Scientist: The target is a haloacid dehalogenase-like hydrolase from Parvimonas: MKAVLFDMDGVIIDSEMFYMKGTYDWISKRGFKGKLEDTFRLIGTNMEGTYNLLYEMLNKKYSISEIDEENRKYFLENPIDYKAILNPYVKEILIFLKEHKIKTAVCSSSPKKTIEKALKDCEILEYFDFIVSSDEVKKANQIQMSI

The starting minibinder is: MTREEFLRAAARIVRARAGPGDSVVVTPGDFPLKSKRIPDELRRRLLALEDSPDPIVIVSPPRRR

Predicted starting complex, target first:
Amino acid sequence: MKAVLFDMDGVIIDSEMFYMKGTYDWISKRGFKGKLEDTFRLIGTNMEGTYNLLYEMLNKKYSISEIDEENRKYFLENPIDYKAILNPYVKEILIFLKEHKIKTAVCSSSPKKTIEKALKDCEILEYFDFIVSSDEVKKANQIQMSI
Amino acid sequence: MTREEFLRAAARIVRARAGPGDSVVVTPGDFPLKSKRIPDELRRRLLALEDSPDPIVIVSPPRRR
């Protein structure tokens, strides 16, 4: 029996593009005149770096505290839509693997309930034989260190 | 923990759960999931793994530089 392990983030769902589009949406309503591609500068930054870049992009009109509040409010009011960011051909690949009796697993640094919700919303949860969450990796590392 | 360390740890957990007699493919890299040629590429990689005694295929995003 063969198995395939998928990384959920960047493979199953395009989560980075979701956050860039959302950021572009709310800063555009706050006076940003640039393009979506200008938000790609945020990829790979930590939270502090992200807010400093947004401060510059908004022409220093808003404080870091105001930017933090707007960003958190936006994504609370506009939660991730997993089905909308499902990468193309993922379902075709999963069907192919099932037809060839190949077990599938998915992993993510997210909690298990988050992974299950994402897969359920995308209508692909049934294809995965194993889910490996951050919690399970942490437990496995703890057991290995204590032995 | 790096992304690679996480993926290797997850692969070990999957291998342990697969049980005796099951084969799990481990291959560093990614499938071109956004390519219109992805079914052919997946098929070729899976067929090439038929000769491997114990494989896990890891599908991950490209490494950032």

Where does it sit?

Colleague: Its first helix lies across target Cys107, Phe130, Val132 and Val137, and its second against Tyr89, Ile93 and Phe96. Binder Val57 and Val59 pair through their backbones with the target strand from Ala3 to Asp7. All structures and binding effects here are computed, not measured.

Scientist: Arg43, in the binder's second helix, rests on target Phe96. What does Arg43→Tyr do?

Colleague: Predicted affinity is about the same, so the starting design remains the incumbent. Tyrosine also meets Phe96, suggesting that a ring can substitute for arginine's long stem.

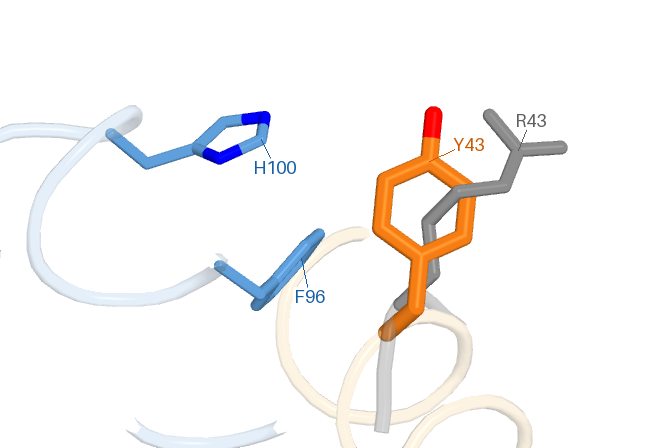
Arg43→Tyr near target Phe96 and His100, with the old side chain gray, the new orange and target residues blue. Each close-up shows one of several predicted models, with close polar atoms joined by dashes; the text follows the consensus of the predictions, so the two can differ.

Scientist: Binder Leu42 touches target Ile93, while Val59 pairs with Leu5 and Asp7 and touches Phe6 and Val11. What about Leu42→Met with Val59→Ala?

Colleague: The pair is predicted to be harmless, but offers no gain and is dropped. Both new residues only graze the target, and binder Val57 loses its strand pairing, so that pairing may contribute little.

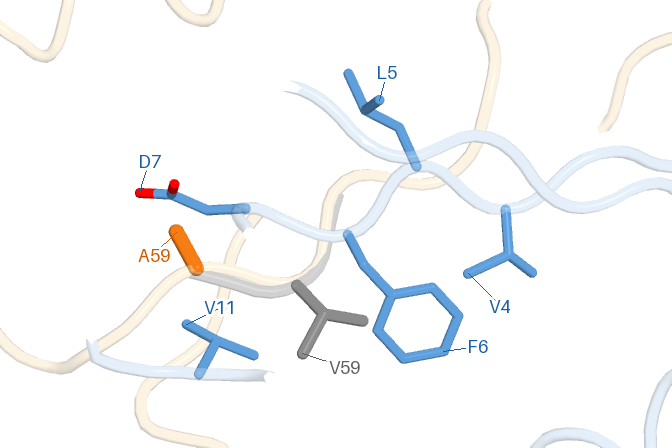
Val59→Ala beside the target strand around Leu5, with Val11.

Scientist: In the first helix, binder Arg3 forms a salt bridge with target Asp7 and a hydrogen bond to the Asp9 backbone. And Arg3→Gln?

Colleague: Predicted affinity hardly moves, and the incumbent stands. Glutamine hydrogen-bonds to Asp7, so a neutral polar partner seems sufficient.

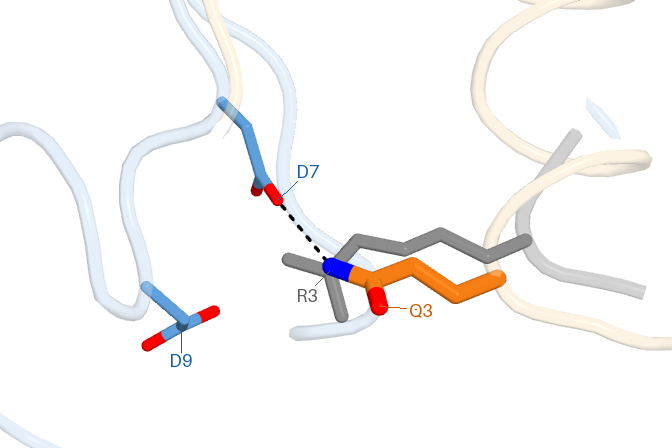
Arg3→Gln with target Asp7 and Asp9.

Scientist: Binder Lys36, in the second helix, leans against target Tyr89. How does Lys36→Tyr fare?

Colleague: It is predicted to bind worse. This candidate cannot be placed reliably on the target, so its contacts offer no explanation.

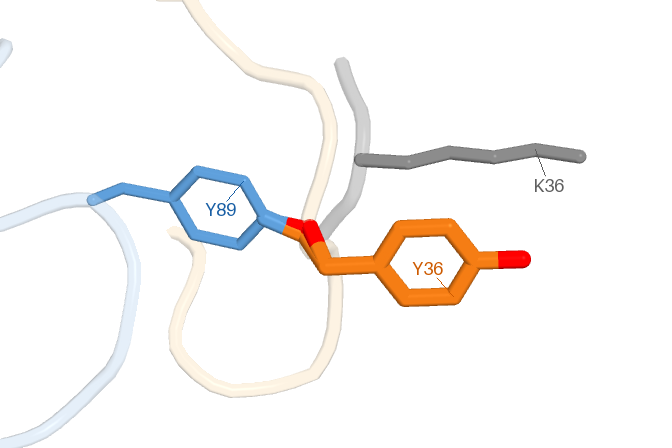
Lys36→Tyr near target Tyr89.

Scientist: Ala18, in the binder's first helix, just brushes target Lys103 and Phe130. What about Ala18→Leu?

Colleague: Predicted affinity rises, and this becomes the incumbent. Leucine reaches target Ala3 and Phe130, probably filling a hydrophobic space that alanine leaves open. The strand pairing also changes: binder Val25 now bonds with target Ala3 and Leu5, while Val57 releases Ala3.

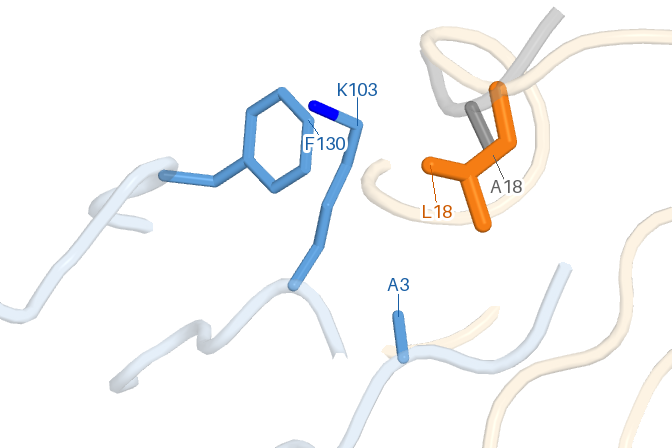
Ala18→Leu among target Ala3, Lys103 and Phe130.

Scientist: Besides those backbone bonds, binder Val25 touches target Val4. What happens with Val25→Trp?

Colleague: That is expected to reduce affinity. The backbone bonds survive but the Val4 contact goes, suggesting that tryptophan is too bulky to nestle beside the strand.

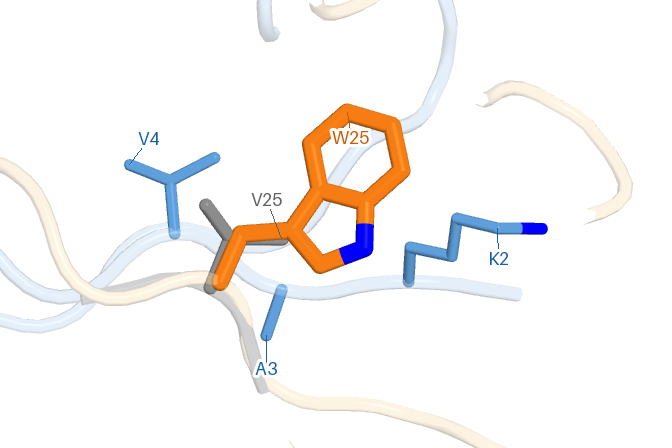
Val25→Trp beside target Lys2, Ala3 and Val4.

Scientist: Lys34, in a binder loop, touches target Asn87 and Pro88 and forms a salt bridge with Asp14. And Lys34→Phe?

Colleague: Predicted affinity falls. The ring keeps Asn87 and Pro88 but cannot pair with Asp14's negative charge, which is the likely cost.

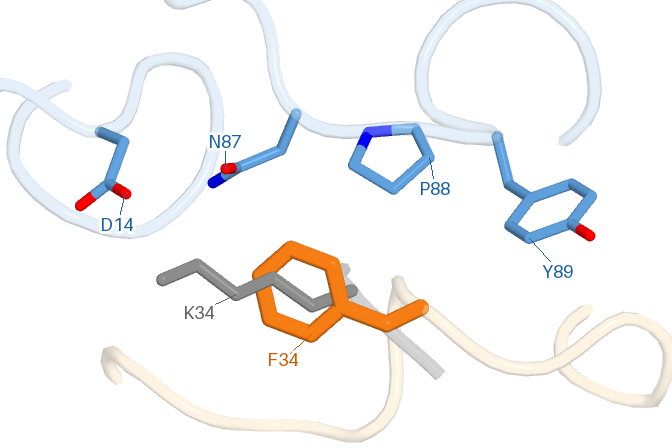
Lys34→Phe with target Asp14, Asn87, Pro88 and Tyr89.

Scientist: In the incumbent, binder Lys36 touches target Tyr89 and also makes a salt bridge with Glu92. What about Lys36→Ile?

Colleague: It is predicted to be harmful. Isoleucine scarcely reaches Tyr89, the binder shifts, and its Val25 and Thr27 lose their strand pairing. With tyrosine also unfavorable, this position may need a long, positive side chain.

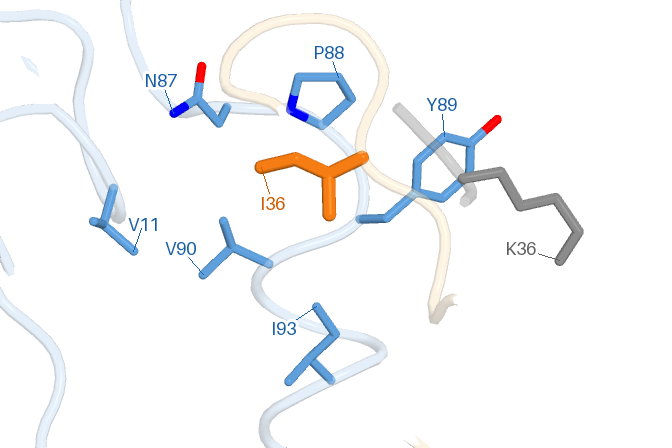
Lys36→Ile near target Tyr89 and Ile93, with the old binder laid onto the new pose.

Scientist: Back at binder Lys34, beside target Asp14, Asn87 and Pro88, what does Lys34→Leu do?

Colleague: Predicted affinity is lower. Leucine finds no lasting partner and the binder moves. As with phenylalanine, hydrophobic bulk seems a poor exchange for the salt bridge.

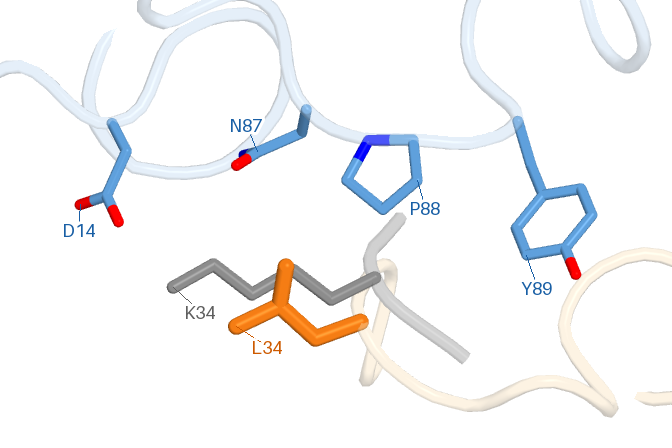
Lys34→Leu near target Asp14, Asn87, Pro88 and Tyr89.

Scientist: Binder Leu47, in the second helix, lies against target Phe96. How about Leu47→Asn?

Colleague: The candidate is predicted to bind worse. Asparagine loses that contact, plausibly because a short polar amide covers an aromatic ring poorly.

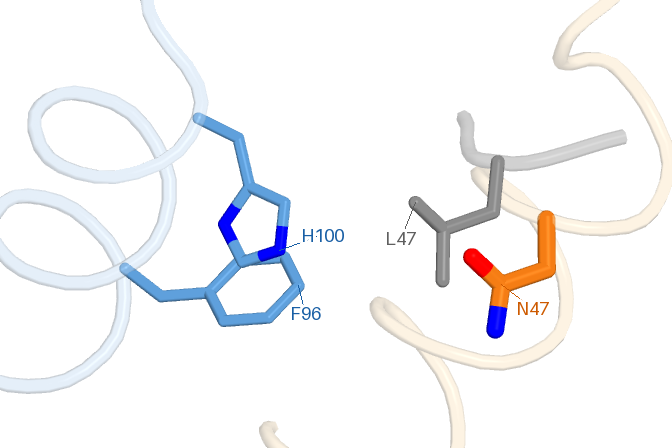
Leu47→Asn near target Phe96 and His100.

Scientist: Ala10, in the binder's first helix, sits against target Cys107 and Val132. And Ala10→Asp?

Colleague: Predicted affinity falls sharply, and no dependable placement emerges. A likely reason is that burying a carboxylate against these nonpolar residues strips away its water without supplying a partner.

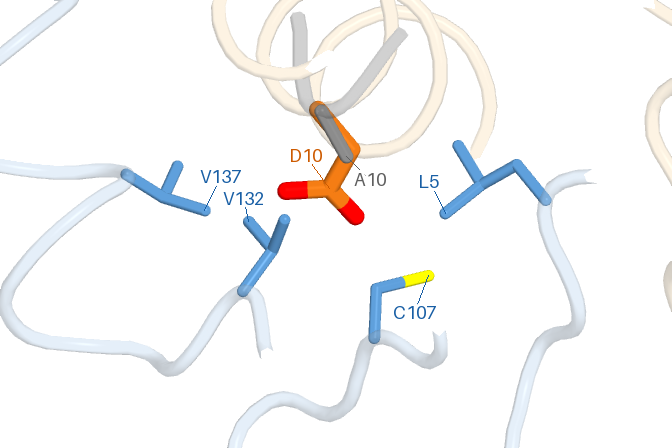
Ala10→Asp among target Leu5, Cys107, Val132 and Val137.

Scientist: On the same helix, binder Leu7 touches target Asp7. What about Leu7→Val?

Colleague: It is expected to reduce affinity. Valine still touches Asp7, so the local contact does not explain it. Binder Thr27 loses its bonds to target Leu5, and valine's weaker preference for helices might also matter.

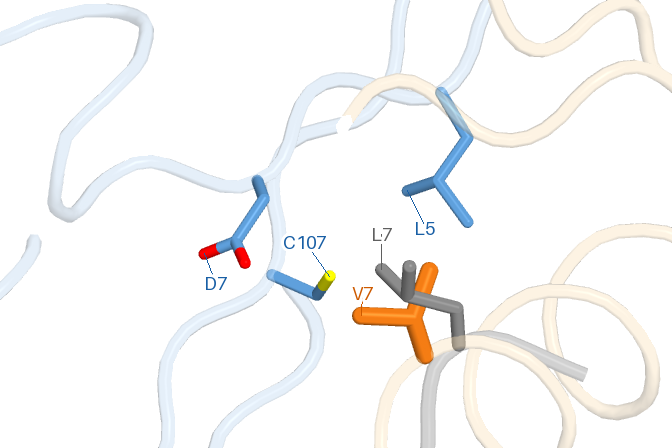
Leu7→Val near target Leu5, Asp7 and Cys107.

Scientist: Binder Arg17 touches target Phe130 and forms a salt bridge with Glu136. Thr27, on the binder's strand, bonds to target Leu5 and touches Phe6. What do Arg17→Leu and Thr27→Gly do together?

Colleague: They are predicted to be harmful. Leucine keeps Phe130 but loses the salt bridge, glycine makes no stable contact, and the binder shifts. Either the lost charge or a floppier strand could be responsible.

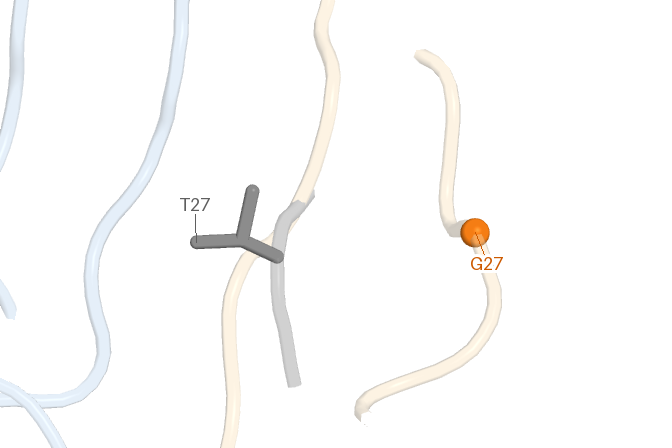
Thr27→Gly, with the old binder laid onto the new pose.

Scientist: Leu46, in the binder's second helix, now touches target Val4. And Leu46→Met?

Colleague: Predicted affinity is lower. Methionine only skims Val4, so leucine's branched shape probably fits better than a flexible chain of similar size.

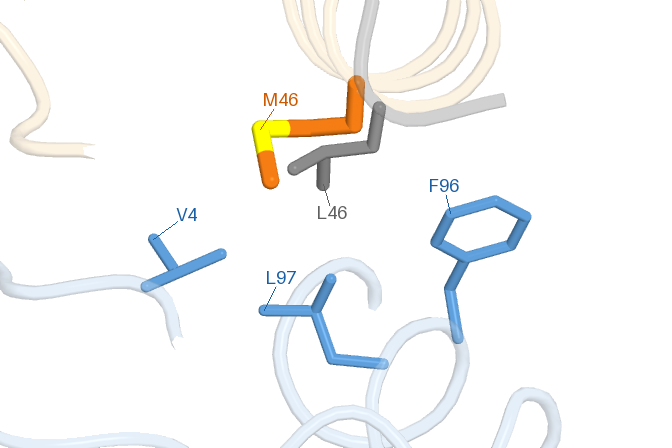
Leu46→Met among target Val4, Phe96 and Leu97.

Scientist: What about Lys34→Tyr, at the binder position facing target Asp14, Asn87 and Pro88?

Colleague: It is predicted to bind worse. Tyrosine retains only Asn87, and strand pairing reverts from binder Val25 and Thr27 to Val59. Every replacement here loses Asp14, which points to the charge as important.

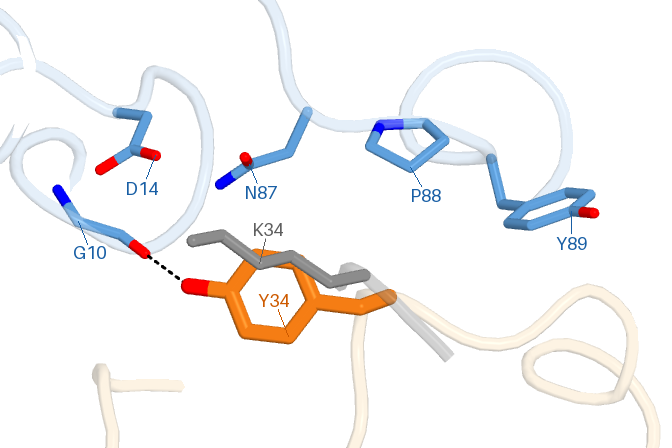
Lys34→Tyr near target Asp14, Asn87, Pro88 and Tyr89.

Scientist: Binder Leu18 rests on target Ala3 and Phe130. What does Leu18→Glu do?

Colleague: Predicted affinity is far lower, and the binder's position becomes uncertain. Since leucine is favored over both alanine and glutamate, this spot appears to want nonpolar bulk, despite target Lys103 nearby.

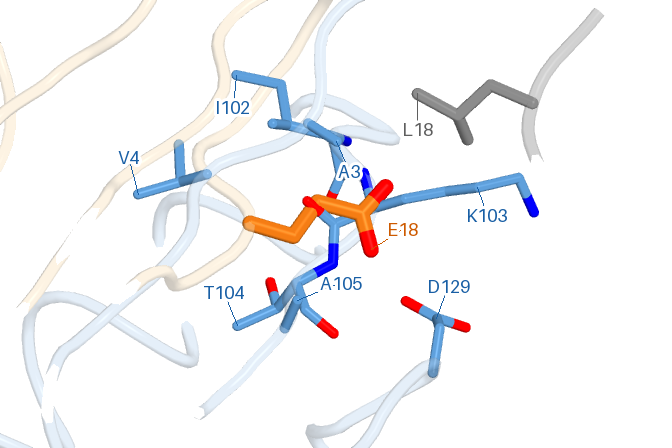
Leu18→Glu near target Ala3, Lys103 and Asp129, with the variant laid onto the earlier design's pose.

Scientist: Binder Thr27 hydrogen-bonds to the backbone of target Leu5 and touches Phe6. How does Thr27→Val fare?

Colleague: It is predicted to bind far better and becomes the incumbent. Valine pairs through its backbone with both Leu5 and Asp7, and touches Phe6 and Val11. It keeps threonine's strand-friendly branching but swaps the hydroxyl for a methyl, which probably suits those hydrophobic neighbors.

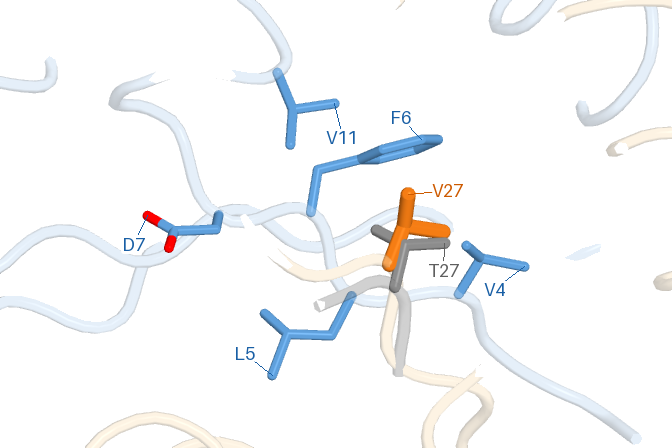
Thr27→Val beside target Leu5, Phe6, Asp7 and Val11.

Scientist: Binder Lys36 now touches target Tyr89 without its Glu92 salt bridge, and Pro39 touches Tyr89 and Ile93. What about Lys36→Arg with Pro39→Ala?

Colleague: The pair is expected to enhance affinity, and both are carried forward. Arginine keeps Tyr89 and restores the bridge to Glu92, alanine touches Tyr89, and binder Leu33 gains backbone pairing with target Val11. Arginine's reach or a more regular helix without proline could help, but their effects cannot be separated.

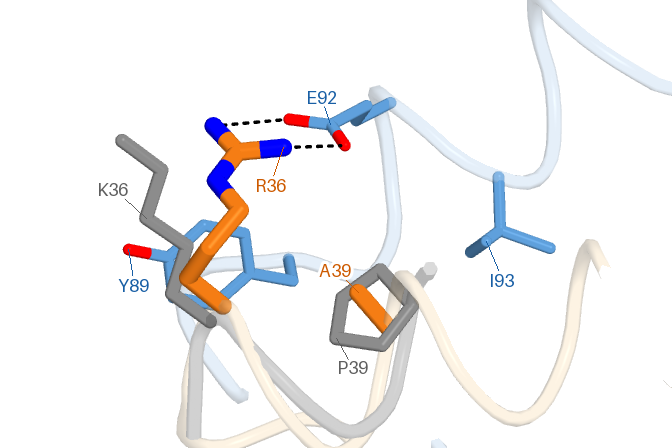
Pro39→Ala and Lys36→Arg with target Tyr89, Glu92 and Ile93.

Scientist: Phe6, in the binder's first helix, covers target Cys107, Ser108, Ser109, Ser134 and Val137. And Phe6→Gln?

Colleague: Predicted affinity is essentially unchanged, so the incumbent stays. Glutamine keeps only a glancing contact with Val137. The contacts do not explain why losing so much costs so little.

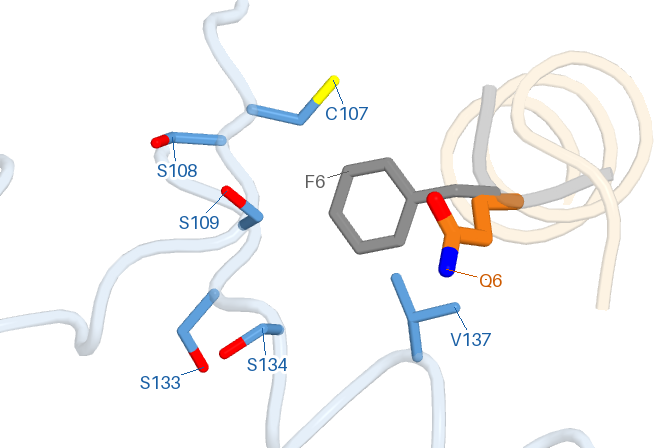
Phe6→Gln near target Cys107, Ser108, Ser109, Ser134 and Val137.

Scientist: Which design comes out best overall?

Colleague: The one carrying Ala18→Leu, Thr27→Val, Lys36→Arg and Pro39→Ala. It is predicted to bind far better than the start, with a confidently modelled interface: MTREEFLRAAARIVRARLGPGDSVVVVPGDFPLKSRRIADELRRRLLALEDSPDPIVIVSPPRRR

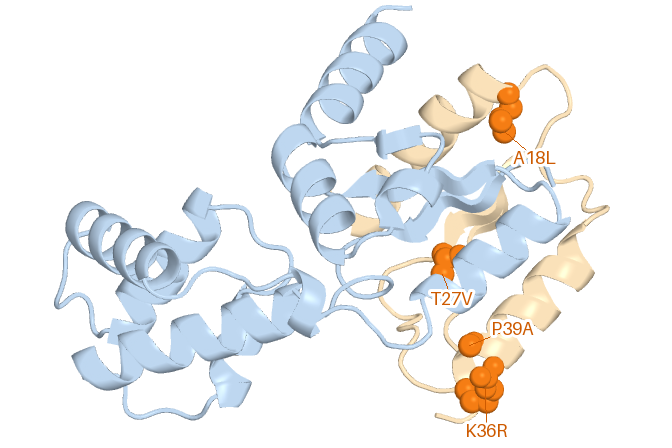
The whole final complex, with the target pale blue, the binder pale orange and side chains that differ from the start as orange spheres.

Scientist: So what does this target want from a binder?

Colleague: The predictions favor a strand paired with the target backbone from Ala3 to Asp7, with compact, branched hydrophobic residues at binder positions 25 and 27. Valine at 27, against target Phe6 and Val11, brings the largest predicted gain.

Around that strand, they favor nonpolar helix faces: alanine at binder position 10 against target Cys107 and Val132, leucine at 18 against Ala3 and Phe130, and leucines at 46 and 47 against Val4 and Phe96. Leucine is also preferred to valine at 7. Long positive side chains suit binder positions 34 and 36, facing target Asp14 and Glu92. Binder positions 3, 6 and 43 look more tolerant, though each rests on a single replacement.

The predictions argue most strongly against acidic residues at binder positions 10 and 18. They also disfavor tryptophan at 25, methionine at 46, asparagine at 47, and trading the charges at 34 and 36 for hydrophobic or aromatic side chains.